# Designing a minibinder for a helix-turn-helix domain protein

The target is a helix-turn-helix domain protein from Streptosporangiales.

Target sequence: MSTPRIETFRGRQLRKELHRLREEAGFSTDEVAEKLDWSKAKISRIETGKSRVTPSDVRLLVETYAIKDEREREALVTLAREARRKGWWHNYPGVFASTYVGLEAEATSLRTYETQLVPGLMQTERYMRALIRAAHAEMAVDETEQRVSARKERKELLRQEEPTRLWVILDEAVLRRPVGGPEVMREQLAHLIELSELPQVHLQVLRFEAGAHASMGVSFTILDTPSANNTGVVFVEHLSGHLYLDDEPDYGRYTLAFEHLRAKAGDPDDTVALIERLRSDFQQ

Starting binder: MMSLEEVEDFLEENSLNDDQAMELYREILDSTTDRQYALIVLFIFQDIFGDEFDDFFDYYRKWKRR

All structures here are computed rather than measured, as is every verdict on whether a swap helps, harms or preserves binding.

## Helix 3 and the contacts around it

The first candidate makes the swap D47W in binder helix 3. The aspartate forms salt bridges with target R5 and R52, rests against W88 and shares a backbone hydrogen bond with R52. Predicted binding is stronger, and this becomes the current lead. The tryptophan keeps the backbone bond and lies against target I6, E7, K50, S51, R52, W88 and F96. Broad packing by the indole probably outweighs the lost charge pairs.

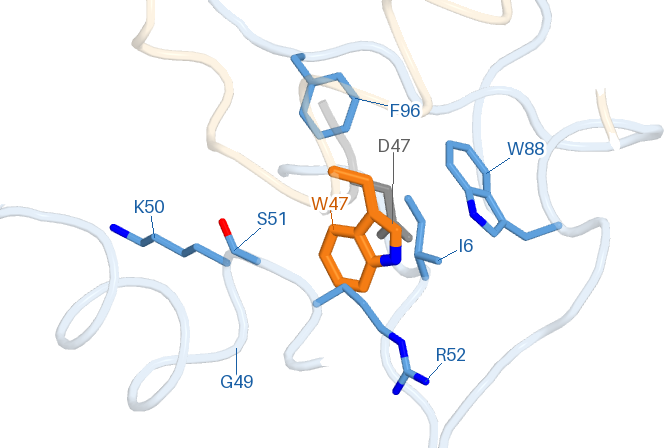
D47W near target I6, R52 and W88, with the old side chain gray, the new one orange and target residues blue. The close-ups each come from a single predicted structure, whose polar contacts are dashed; only those that persist from model to model count as bonds in the text.

Next comes E13V in binder helix 1, where the glutamate only grazes target S56. The calculation strongly disfavors it and finds no reliable bound arrangement. So faint a contact does not explain the loss.

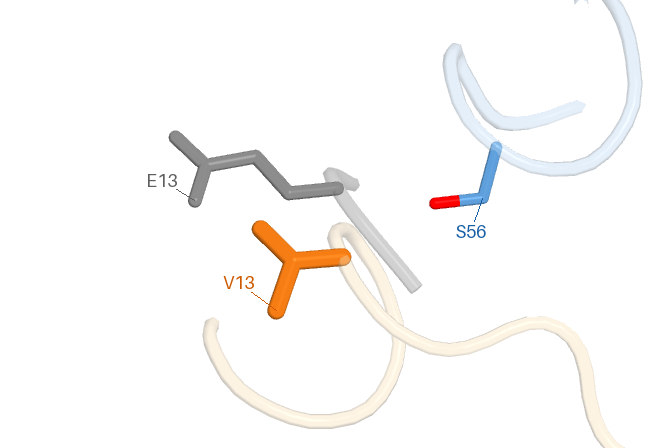
E13V beside target S56.

W47H replaces the tryptophan that spans target I6, R52, W88 and their neighbors. By the model, this candidate is far less likely to bind, and its placement is uncertain. Histidine is smaller and more polar, so it probably cannot cover the same surface.

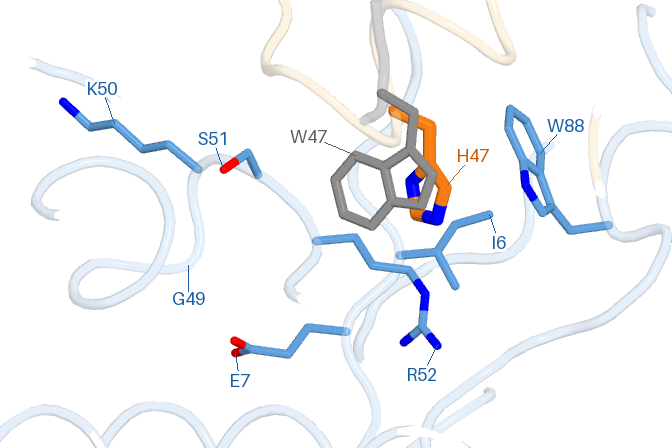
W47H among target I6, E7, R52 and W88.

In binder helix 4, Y60L removes a tyrosine that just brushes target D246. The swap is predicted to be highly deleterious, leaving no dependable model of the complex. The tyrosine may support the binder's own fold, but its target contact offers little explanation.

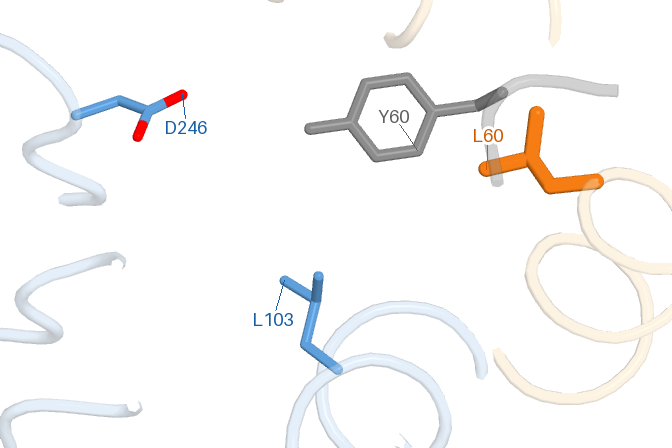
Y60L near target L103 and D246, overlaid on the earlier pose.

Back in helix 3, Q46M changes a glutamine that leans on target F96 and hydrogen-bonds to T99. Predicted binding is much weaker, with no convincing docked structure. Methionine has a similar reach but lacks the amide, so the bond to T99 may matter.

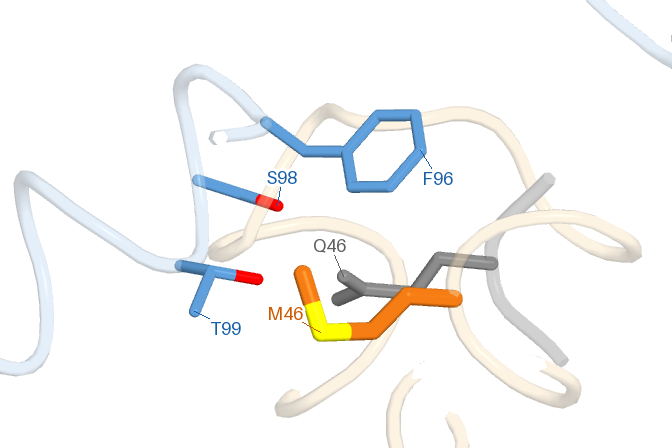
Q46M near target F96 and T99, overlaid on the earlier pose.

E52L lies in the binder loop after helix 3, where the glutamate packs and forms a salt bridge with target R45. This candidate is heavily disfavored by the calculation, which cannot place it reliably. Leucine would leave the arginine without this acidic partner, a plausible cost.

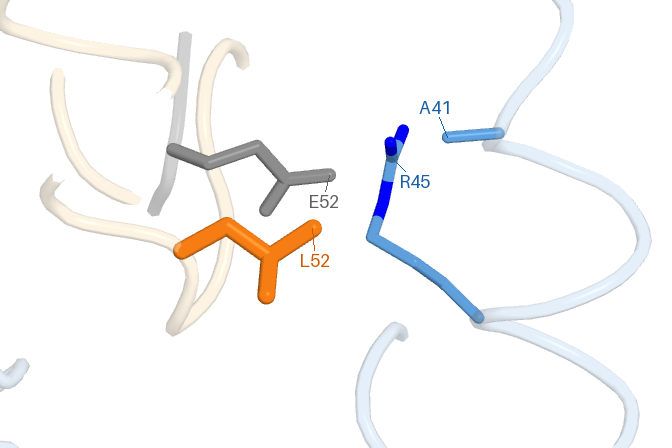
E52L near target A41 and R45, overlaid on the earlier pose.

Q46Y puts an aromatic ring in place of the glutamine touching target F96 and T99. The model finds it far less likely to bind and settles on no clear pose. Tyrosine can hydrogen-bond, but its hydroxyl sits farther out on a rigid ring. Together with Q46M, this suggests that both the shape and the polarity of glutamine count here.

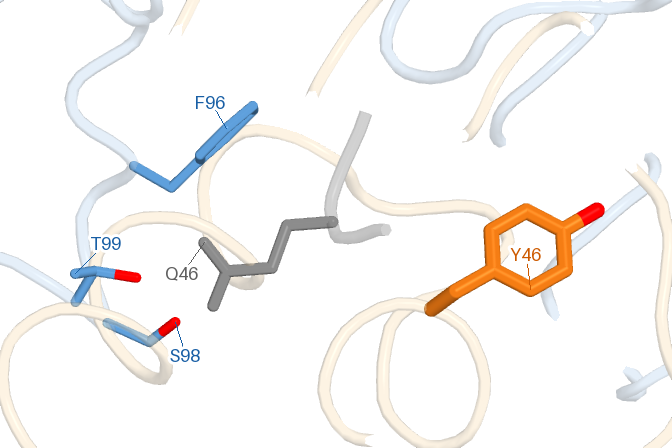
Q46Y near target F96, S98 and T99, overlaid on the earlier pose.

## Helices 1 and 2 and their neighbors

D18L changes an aspartate in binder helix 2 that rests on target S39. Predicted binding is weaker. The leucine makes no lasting target contact, and elsewhere binder E5 leaves target W89 and binder W47 leaves target E7. Losing these contacts may outweigh the few that helix 1 gains.

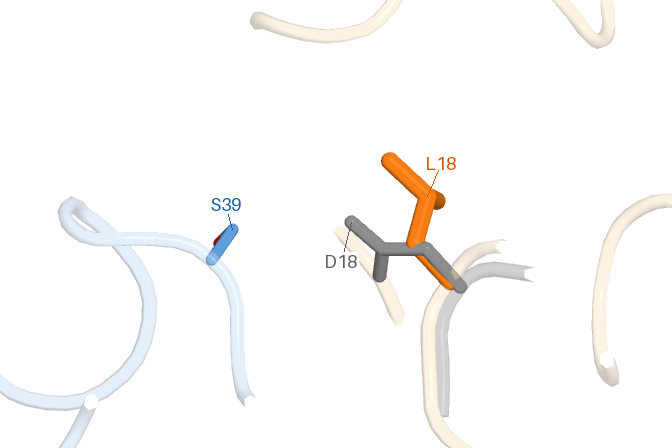
D18L beside target S39.

The next candidate combines E12D/E13V/F43W. In helix 1, binder E12 forms a salt bridge with target R52, packs on R84 and hydrogen-bonds to S56, which binder E13 only skims. In helix 3, binder F43 lies against target W88, P93, F96, T99 and Y244. The combination is predicted to be beneficial and becomes the current lead.

The binder shifts on the target. Its D12 now pairs with both target R52 and R84, packs on P55 and adds a backbone-to-backbone bond with S56. Binder W43 contacts target M1, W88, F96 and T99, while binder V13 still hardly reaches S56. The shorter acid may fit better between the arginines, but no single swap can take the credit. E13V was strongly disfavored alone, so its effect appears to depend on context.

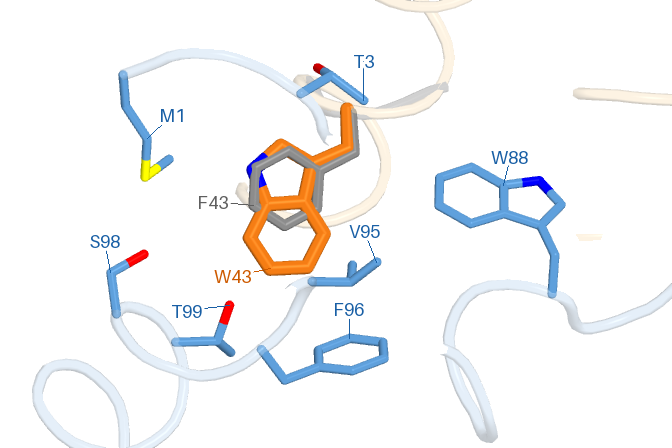
F43W near target M1, W88, F96 and T99, with the old binder overlaid on the new pose.

E8L/T33D/E52M alters helix 1 and two loops. Binder E8 packs on target R84 and W89, forms a salt bridge with R84 and hydrogen-bonds to W88. Binder T33 has no persistent target contact, and binder E52 pairs with target R45. Predicted binding is much weaker. The new L8 keeps the packing without the polar bonds, while D33 and M52 make no stable contact. Removing two salt bridges is a likely cause, though the three effects cannot be separated.

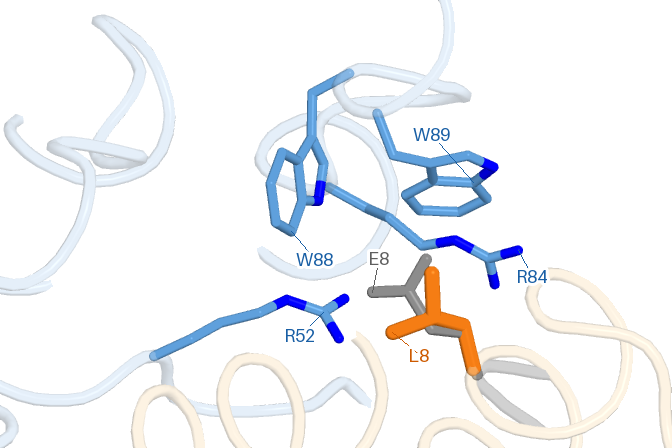
E8L among target R52, R84, W88 and W89.

In the binder loop after helix 1, S15K replaces a serine that sits against target S56 and hydrogen-bonds to both S56 and D57. By the model, binding becomes far less likely, and no trustworthy pose emerges. Lysine might seem a natural partner for D57, but it is probably too long for this close approach.

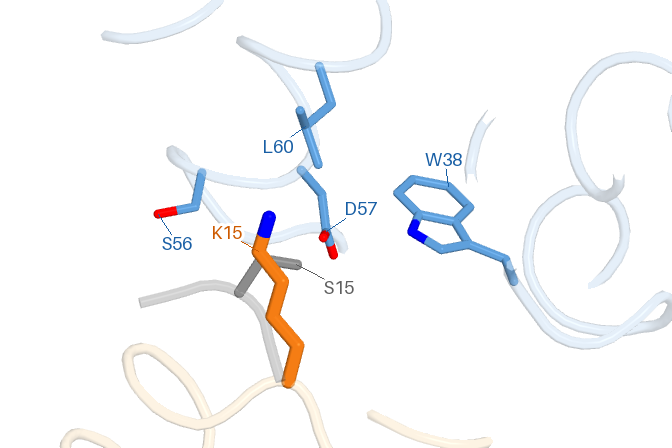
S15K near target W38, S56, D57 and L60.

D18W revisits the helix 2 aspartate, which now only brushes target S39. The calculation favors this swap, and it joins the current lead. The tryptophan itself just grazes target D37, while binder N17 gains packing on D37 and binder W43 on target Y92. The benefit may be indirect. Since leucine here was disfavored in an earlier lead, hydrophobicity alone is an unlikely explanation.

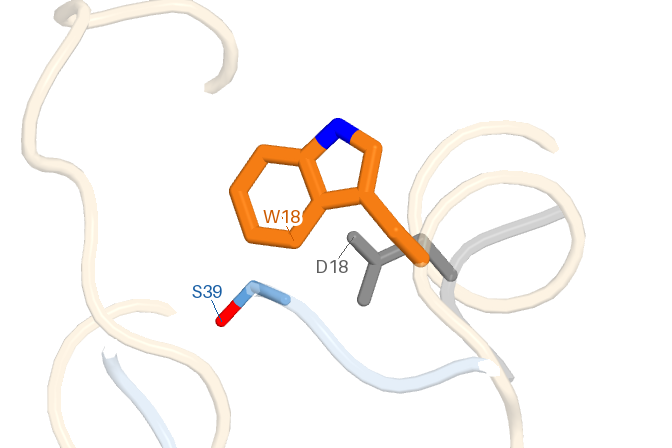
D18W beside target S39.

## The loop after helix 3

E52K reverses the charge of a binder glutamate that now lies only loosely against target A41 and R45. The swap is predicted to be deleterious. The binder moves, its lysine only skims target S39, and its W43 loses target W88 and Y92. Repulsion from R45 could drive that shift, consistent with the poorer predictions whenever this acid is removed.

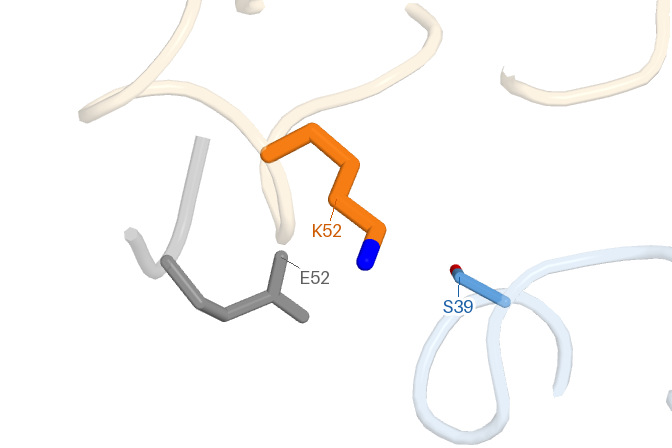
E52K near target S39, with the old binder overlaid on the new pose.

## Helix 1 and the target's W89 loop

L4P changes a leucine at the start of binder helix 1 that packs on target W89. Predicted binding is stronger, making this the current lead. Proline keeps that contact. Binder E5 gains packing on target K86, and binder E8 gains a salt bridge with R52 while leaving W89. Proline is well tolerated in a helix's first turn and may help position these acids.

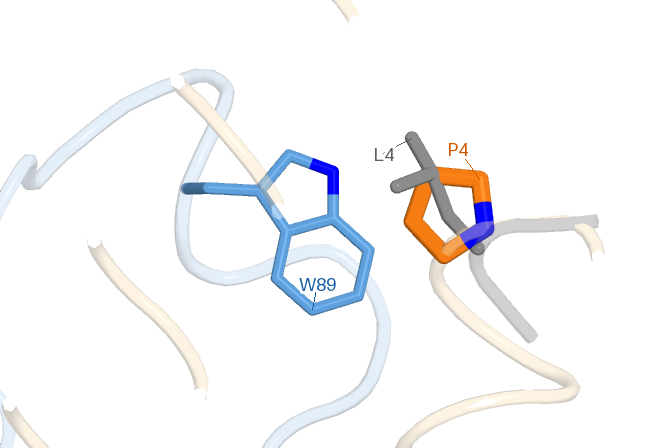
L4P beside target W89, with the old binder overlaid on the new pose.

E5F/D12S/I44M changes three binder residues. E5 forms a salt bridge with target R84, hydrogen-bonds to R84 and G87, and packs on K86 and W89. D12 links target R52 and R84 and contacts P55 and S56, while I44 rests on target W88 and W89. The calculation strongly disfavors the combination and yields no credible complex. Stripping two acids from a basic surface is a plausible reason, although I44M may also contribute.

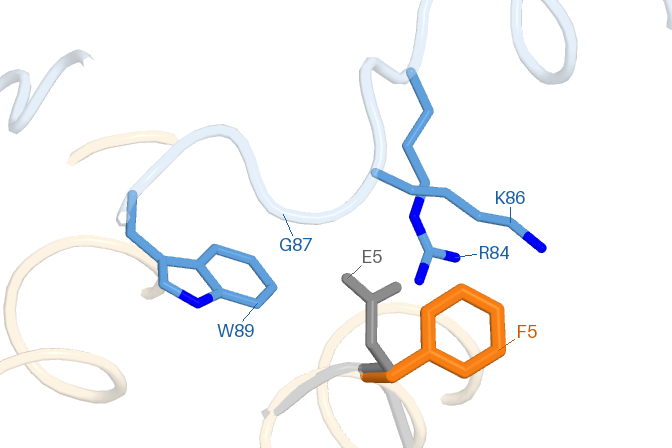
E5F near target R84, K86, G87 and W89, overlaid on the earlier pose.

## What the target wants

The best design carries L4P/E12D/E13V/D18W/F43W/D47W. By the model, it is far more likely to bind than the starting binder, and its interface is predicted with confidence.

Best binder: MMSPEEVEDFLDVNSLNWDQAMELYREILDSTTDRQYALIVLWIFQWIFGDEFDDFFDYYRKWKRR

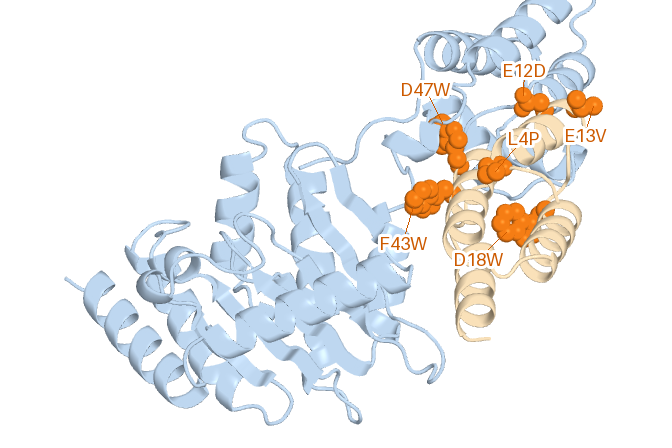
The final complex, with the target pale blue, the binder pale orange and the side chains that differ from the start as orange spheres.

The predictions favor a large aromatic at binder position 47, where tryptophan covers target I6, E7, K50 to R52 and W88. Binder P4, I40, W43 and I44 supply nonpolar packing around target W88 and W89. Beside them, acids at binder positions 5, 8, 9 and 12 meet target R84, with 8 and 12 also reaching R52, although their individual contributions are not isolated. A small hydrogen-bonding residue suits binder position 15, against target S56 and D57. Tryptophan is favored at binder position 18, despite its modest contact near target S39.

The calculations argue against histidine at binder position 47, leucine at 18, lysine at 15, and stripping acids from the contact face of helix 1. They also favor keeping binder Q46, E52 and Y60. None of these three makes a steady target contact in the best design, yet every replacement tried in earlier leads weakens predicted binding.